Scientist: The target is a DUF86 domain-containing protein from Methanomicrobiales: MNSRDVAYLKHILEAISYIEDFSEKIGSADELKSHPLERAGIERMLTIIGEAAKNISPDMRKEFSNLPWREITGMRDKIMHHYFGVDYEAVYETVIHDIPELKKEIAGILKELEK

The starting nanobody, numbered sequentially rather than by an antibody scheme, is: QVQLVESGGGLVQAGGSLRLSCAVSGRISIRYAVGWFRQAPGKEREFVATILPLLRGPLYADSVKGRFTISRDTAKNMVFLQMNSLKIEDTALYYCAVIKPSDNVDKFDPSNVAYWGQGTQVTVSS

This is the structural model for those sequences.
């Protein structure tokens, strides 16, 4: 029902698409360290994902409570509170391993809501 | 259905090193983390290490910090535990585990494990 929630979910998917673009030619955490523009773009998009997730209604988060909402929303704070940046190895692991699964889960929620 | 197959266990002298591998088959959603537990003779299973998702990175039990390193090869769907400076008290059956996060609490209790591997024996001799 909540159209605002749907908009935030779509914003998450859009941010993920930018992460995919920025990371396309980055094959290791060390490569990410030597590509500061792409790293900055990725970290910005991860912040946007956390912000968007934070604005999703409590009712939506309760309905899909198997998603790790606390950890998703916490990405913004992790980026902001680590001393001038998150460990690039953690960023790389998040991009390669976690983001593809998040994409599937968010797309799945959107598909369920459009029934 | 998720399946976990450990390998790399064996007999090693104290101070030595060993690398455990866990081949993961099936899809693991972002809701879970893959990690390692161990069970020494006569003891309960205890948490060893995991890789937490979403910028949190690796987490280790205090007893292994600085000696053990968890890592992952996403392309091969494998998780590794590099064990250095091994001690006799590290002797245990080591399990790969898929850990299902719960609420606000650390998820290092065996009751939070969704899937267990068969275990691989590590024996450290003097």
């Amino acid at each position: 029902m909540n159209s605002r929630d749907v908009a935030y979910l779509k914003h998450i998917l859009e941010a993920i698409s930018y992460i995919e673009d920025f990371s396309e030619k980055i094959g290791s955490a060390d490569e990410l360290k030597s590509h500061p523009l792409e790293r900055a773009g990725i970290e910005r998009m991860l912040t946007i994902i956390g912000e968007a997730a934070k604005n999703i209604s409590p009712d939506m988060r309760k309905e899909f409570s198997n998603l790790p909402w606390r950890e998703i929303t916490g990405m913004r704070d992790k980026i902001m509170h680590h001393y001038f940046g998150v460990d690039y190895e953690a960023v790389y692991e998040t991009v390669i391993h976690d983001i593809p699964e998040l994409k599937k889960e968010i797309a799945g929620i959107l598909k369920e809501l459009e029934k | 259905q998720v399946q976990l197959v450990e390998s790399g266990g064996g007999l090693v002298q104290a101070g030595g090193s060993l690398r455990l591998s866990c081949a993961v088959s099936g899809r693991i959603s972002i809701r879970y983390a893959v990690g390692w537990f161990r069970q020494a003779p006569g003891k309960e299973r205890e948490f060893v290490a995991t890789i937490l998702p979403l910028l949190r990175g690796p987490l280790y039990a205090d007893s292994v910090k600085g000696r053990f390193t968890i890592s992952r090869d996403t392309a091969k769907n494998m998780v590794f535990l590099q064990m250095n400076s091994l001690k006799i008290e590290d002797t245990a059956l080591y399990y790969c585990a898929v850990i299902k996060p719960s609420d606000n609490v650390d998820k290092f209790d065996p009751s939070n494990v969704a899937y267990w591997g068969q275990g691989t024996q590590v024996t450290v001799s003097s």

Colleague: All structures and binding changes here are computed predictions, not laboratory measurements.

Scientist: In the binder's CDR1, R31 rests against target N66. What does R31D do?

Colleague: Computed binding goes down sharply, and the mutant cannot be placed reliably on the target. A plausible cause is that aspartate, short and negative, loses arginine's reach and is repelled by nearby target E105.

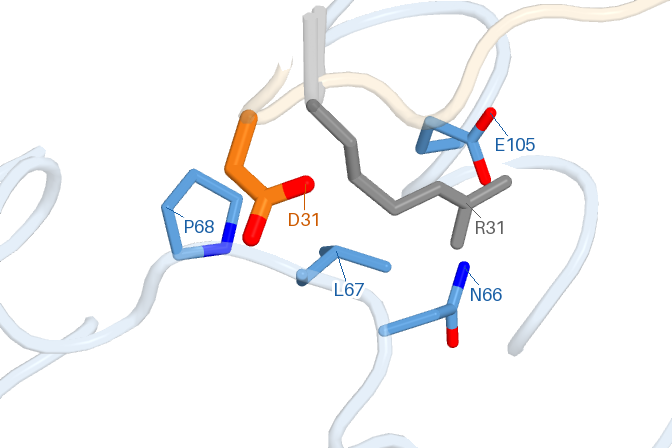
R31D is shown with the old side chain in gray, the new one in orange, and target N66, L67, P68 and E105 in blue. Dashes in these pictures mark polar contacts in a single prediction; the text goes by what most predictions agree on, which may be fewer bonds.

Scientist: What about R31M at that same contact, together with D103W in CDR3, where the aspartate only grazes target R70?

Colleague: That mutant ranks far lower. Binder M31 lies against target N66, L67 and E105, while W103 still hardly reaches target R70. Losing the positive charge may matter again, but the bulky tryptophan could also be responsible.

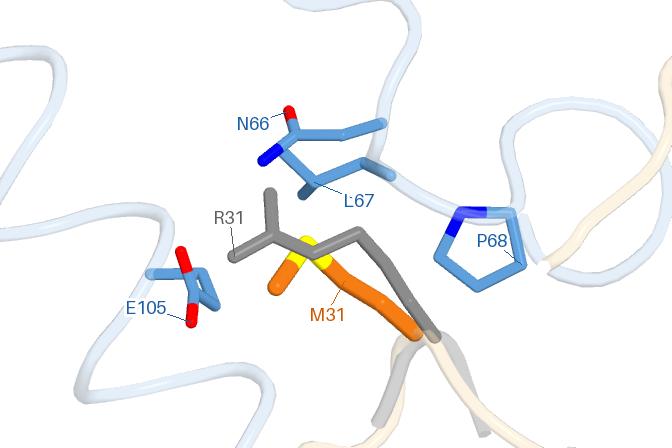
R31M is shown beside target N66, L67, P68 and E105.

Scientist: In CDR1, I28 brushes target E101 and S29 brushes target E105. How does I28V with S29V fare?

Colleague: It is expected to be a much weaker binder, and no dependable pose emerges. Such light contacts hardly explain it, though adjacent beta-branched valines might distort the loop.

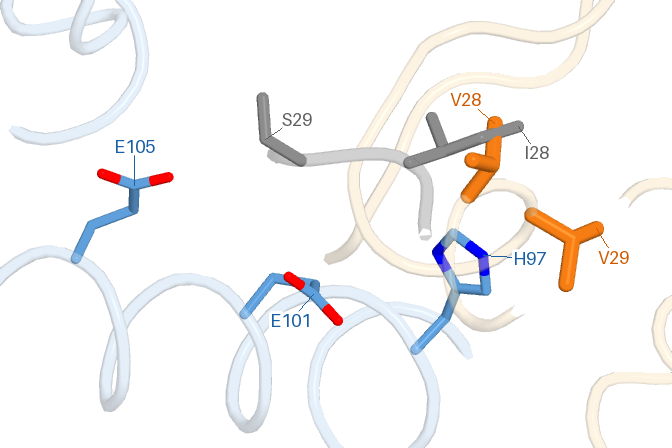
S29V and I28V are overlaid on the parent's pose near target H97, E101 and E105.

Scientist: L54 in CDR2 sits against target E71, I72 and M75, and its backbone hydrogen-bonds to target D98. Suppose L54G is paired with D103I, at the binder's glancing contact with target R70?

Colleague: Predicted binding is greatly reduced, with no trustworthy placement. Glycine removes a hydrophobic side chain and loosens the backbone, which probably hurts, although the two mutations' effects cannot be separated.

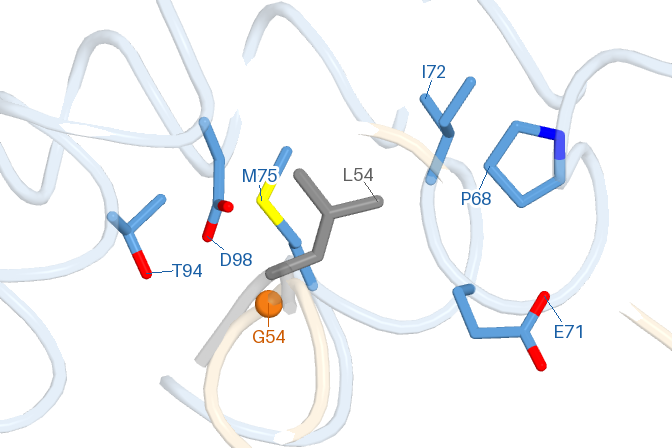
L54G is overlaid on the parent's pose among target P68, E71, I72, M75, T94 and D98.

Scientist: Back at CDR1's light contacts with target E101 and E105, what happens with I28N and S29K?

Colleague: The modelled interaction gets weaker. Binder N28 has no lasting contact, and K29 only skims target N66 and E105, forming no salt bridge. Binder L55 also loses target K78, and framework R72 loses its hydrogen bond to target H97, suggesting a shift in how the nanobody sits.

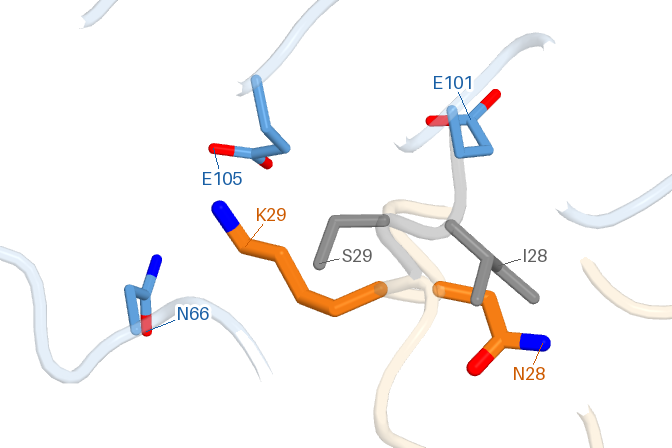
S29K and I28N appear with target N66, E101 and E105.

Scientist: P53 in CDR2 just reaches target D98. What comes of P53N?

Colleague: Predicted binding is essentially unchanged, so the parent sequence stays. Binder N53 settles against target D98, and binder R72 against target E93. The added contact may simply offset the loss of proline's rigidity.

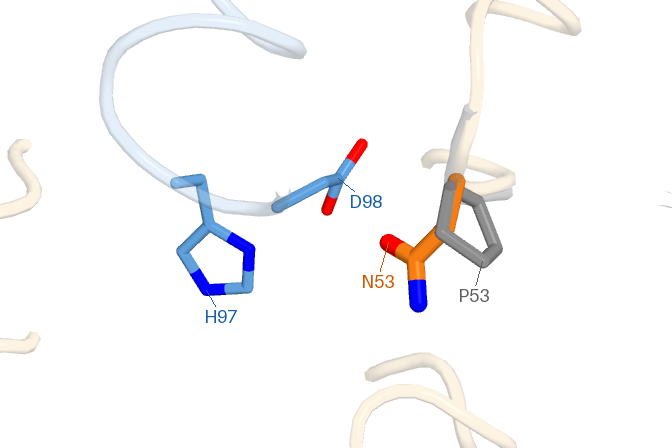
P53N is shown near target H97 and D98.

Scientist: The binder's P101, in CDR3, has no consistent contact with the target. And P101L?

Colleague: Computed binding goes up, and this mutant becomes the parent sequence. Binder L101 now rests on target P68, although binder I30 loses target L102. Leucine probably reaches far enough to cover that nonpolar proline ring, and it may also free the loop's backbone to adjust.

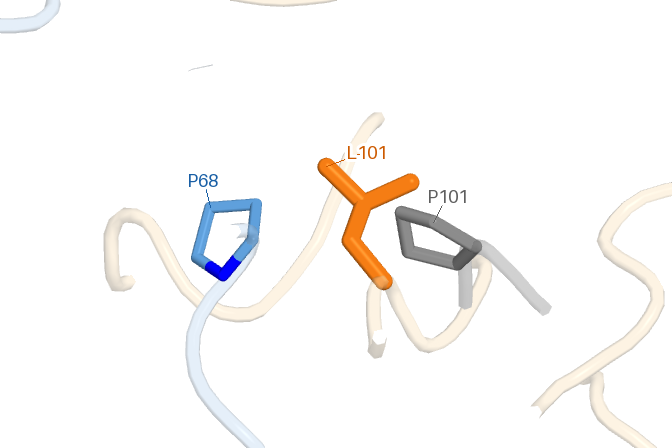
P101L is shown with target P68.

Scientist: In this parent, binder L54 touches target E71, I72, M75 and D98. How does L54W compare?

Colleague: It ranks lower. Binder W54 keeps those contacts and the backbone hydrogen bond, and adds target P68, T94 and L102. Binder R31 gains hydrogen bonds to the target backbone at N66 and L67, but target D98 loses its contact with binder I30 and its salt bridge with binder R72. The large ring may displace its neighbors, so touching more of the target need not mean fitting it better.

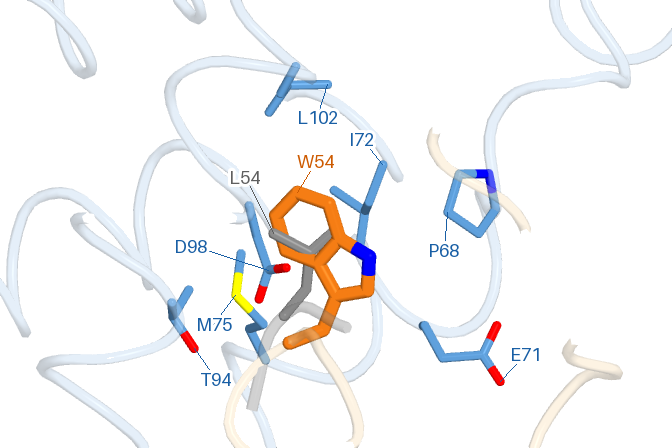
L54W appears among target P68, E71, I72, M75, T94, D98 and L102.

Scientist: And L54I, in place of that same leucine?

Colleague: It is expected to be a weaker binder. Isoleucine keeps the same partners, but binder L55 loses target L46, and binder R56 comes near the like-charged target R70. With size and hydrophobicity preserved, the likely issue is shape, since isoleucine branches closer to the backbone.

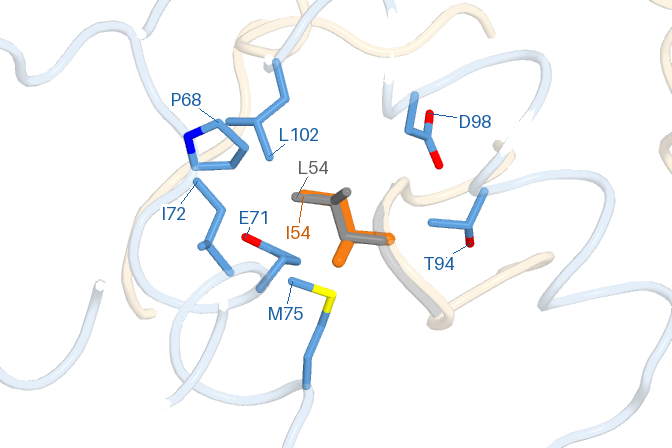
L54I appears among target P68, E71, I72, M75, T94, D98 and L102.

Scientist: Binder I28 makes only faint contact with target E101. What does I28K do?

Colleague: It ranks about level and is not kept. Binder K28 leans on target E101, while binder R27 loses its salt bridge to that glutamate and moves away from the positive target K104. These changes plausibly cancel.

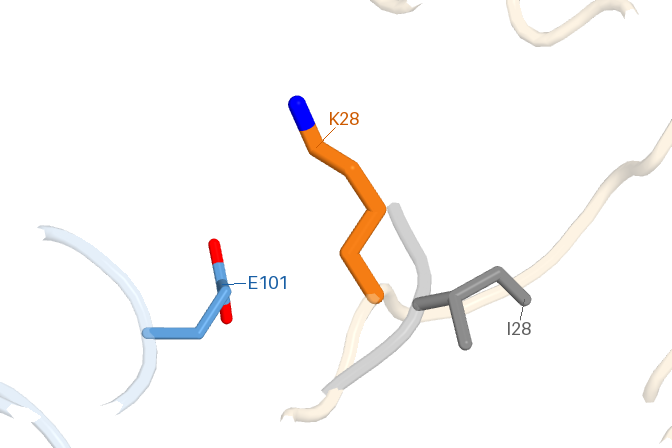
I28K is shown beside target E101.

Scientist: Binder D103 now lies against target W69 and hydrogen-bonds to the target backbone at W69 and R70. What if D103E is combined with L54V, at the leucine beside target I72 and M75?

Colleague: The modelled interaction gets much weaker. Binder V54 retains leucine's partners, and E103 still touches target W69, but aspartate's hydrogen bonds are gone. So is the salt bridge from binder R72 to target D98. Glutamate may be too long and valine too small, though neither can be blamed alone.

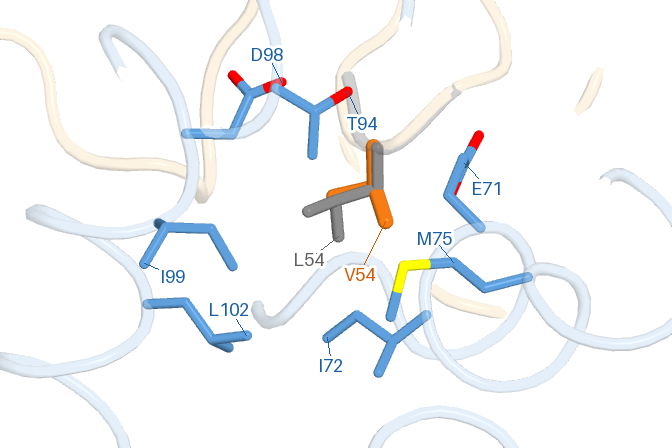
L54V is shown with target E71, I72, M75, T94, D98, I99 and L102.

Scientist: R27 in CDR1 forms a salt bridge with target E101 but sits near target K104. How about R27K?

Colleague: Computed binding holds about steady, and the parent sequence stays. Binder K27 loses the salt bridge and remains near target K104. Binder I30 regains target L102, and binder R56 approaches target R70. That salt bridge appears dispensable.

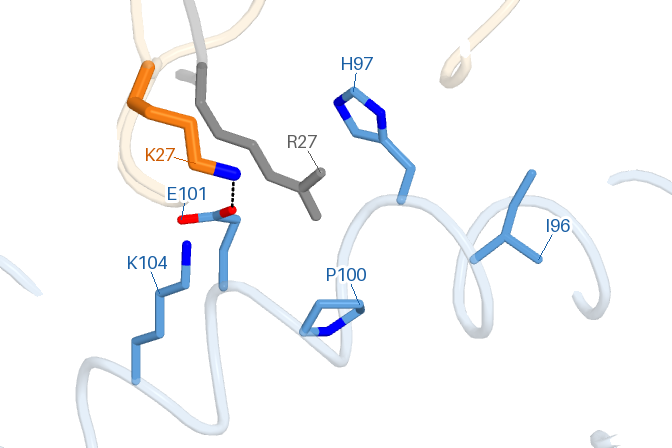
R27K appears with target I96, H97, P100, E101 and K104.

Scientist: S102 in CDR3 grazes target S65 and L67. What is the effect of S102R?

Colleague: Predicted binding is about the same, so serine stays. The arginine finds no stable partner and probably points into solvent.

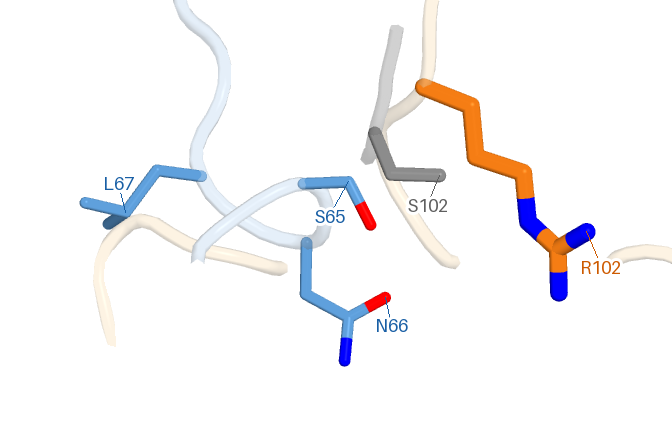
S102R is shown near target S65, N66 and L67.

Scientist: I30 in CDR1 contacts target P68, D98, E101 and E105. What happens with I30V?

Colleague: The ranking hardly moves, and isoleucine is retained. Binder V30 rests against target E101 and L102, so a slightly smaller hydrophobic side chain seems able to find comparable packing.

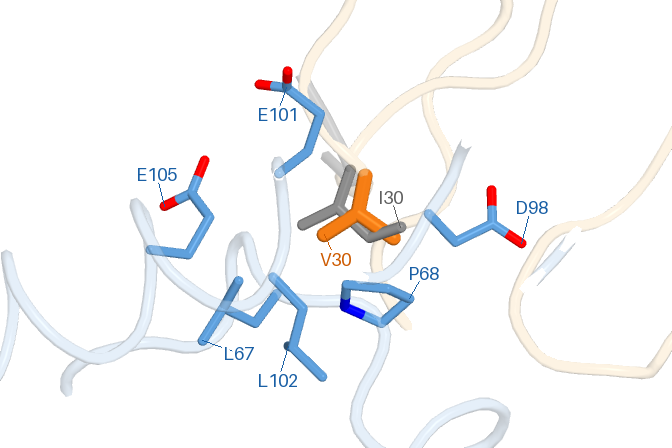
I30V appears among target L67, P68, D98, E101, L102 and E105.

Scientist: Binder R27 pairs with target E101, and R56 in CDR2 forms a salt bridge with target E71. What about R27H with R56N?

Colleague: Predicted binding is improved, and both mutations join P101L in the parent sequence. Binder H27 touches and hydrogen-bonds to target E101, without the like-charge encounter with target K104. Binder N56 hydrogen-bonds to the backbone of target E71 and lies against target E71 and K78.

Elsewhere, binder I30 regains target L102, framework T74 hydrogen-bonds to target E93, and binder D103 pairs backbone to backbone with target S65. Binder L55 gives up target L46, M75 and K78. Compact polar residues may suit these patches of mixed charge better than arginine, but either mutation, or both, could supply the gain.

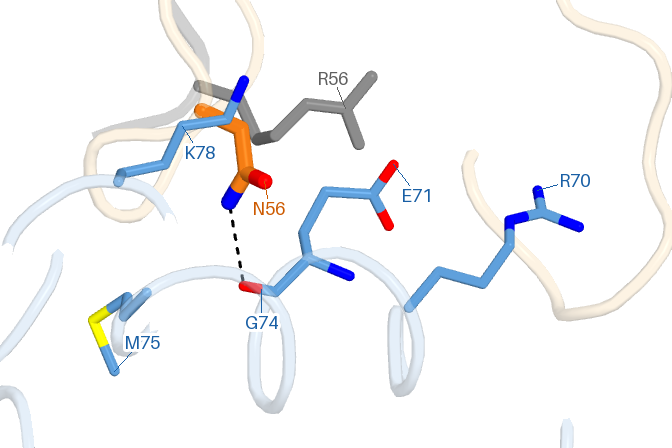
R56N is shown with target R70, E71, G74, M75 and K78.

Scientist: Binder L101 rests on target P68. What does reverting it, L101P, do in this parent?

Colleague: Computed binding goes down steeply. The proline makes no sustained contact. The hydrogen bonds from binder D103 to target S65 and from binder T74 to target E93 disappear, and binder I30 leaves target E105. Binder L55 recovers target L46 and M75, and binder R72 bonds to target H97, without making up the difference. This suggests that leucine both covers target P68 and helps seat CDR3.

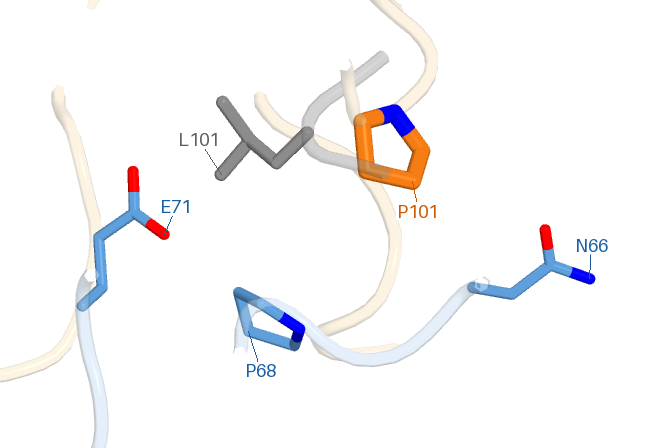
L101P appears beside target N66, P68 and E71.

Scientist: In CDR2, P53 lightly touches target E71 and D98, while G57 has no regular partner. How does P53N with G57S fare?

Colleague: It ranks far lower and is dropped. Binder S57 touches and hydrogen-bonds to target K78, and the backbones of binder N53 and L54 bond to target E71. However, binder L54 loses its backbone bond to target D98, and binder I30 and R31 lose their packing against target E105. CDR2 seems to rearrange unfavorably. P53N alone is neutral in the starting sequence, so the cause may be the lost glycine, the combination, or the changed background.

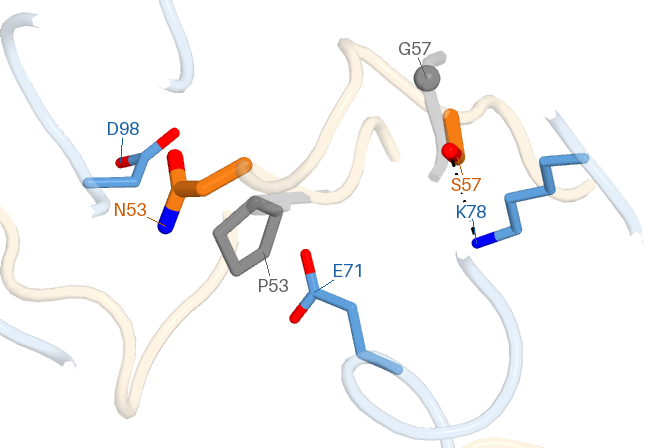
P53N and G57S are shown with target E71, K78 and D98.

Scientist: Which design comes out best overall?

Colleague: The one carrying R27H, R56N and P101L. It has a confidently predicted interface and is expected to be a much stronger binder than the start. Its sequence is: QVQLVESGGGLVQAGGSLRLSCAVSGHISIRYAVGWFRQAPGKEREFVATILPLLNGPLYADSVKGRFTISRDTAKNMVFLQMNSLKIEDTALYYCAVIKLSDNVDKFDPSNVAYWGQGTQVTVSS

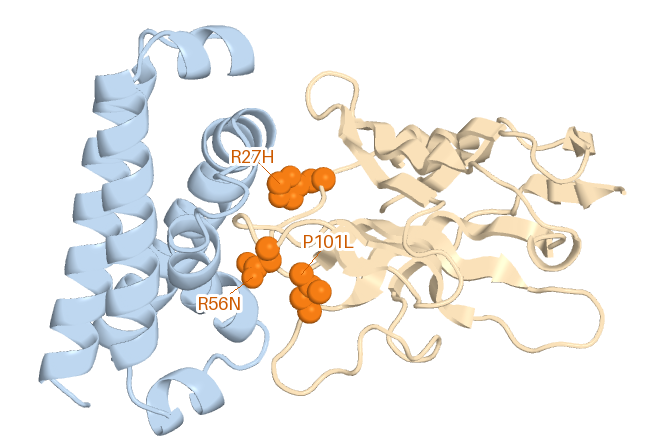
The whole final complex is shown with the target in pale blue, the binder in pale orange, and side chains that differ from the start as orange spheres.

Scientist: So what does this target want from a binder?

Colleague: The predictions favor well-fitted hydrophobic side chains against its helices. In CDR2, L54 covers target I72 and M75, and L55 meets target I79, A90, V91 and T94, with their backbones bonded to target D98 and T94 respectively. In CDR3, leucine at 101 against target P68 is the best-supported gain.

Around these, the models favor polar partners: binder H27 and N56, supported only as a pair, at target E101 and E71; binder R31 at target E105; framework R72 and T74 at target E93, with R72 also reaching target D98; and binder D103 by target S65 and W69. Binder positions 27, 28, 30, 53 and 102 each tolerate a single substitution.

The predictions argue against aspartate at binder 31, proline at 101, and larger or differently branched replacements for leucine at 54. Less certainly, because the mutations come in pairs, they also discourage shrinking binder L54, replacing D103, or changing 28 with 29 or 53 with 57.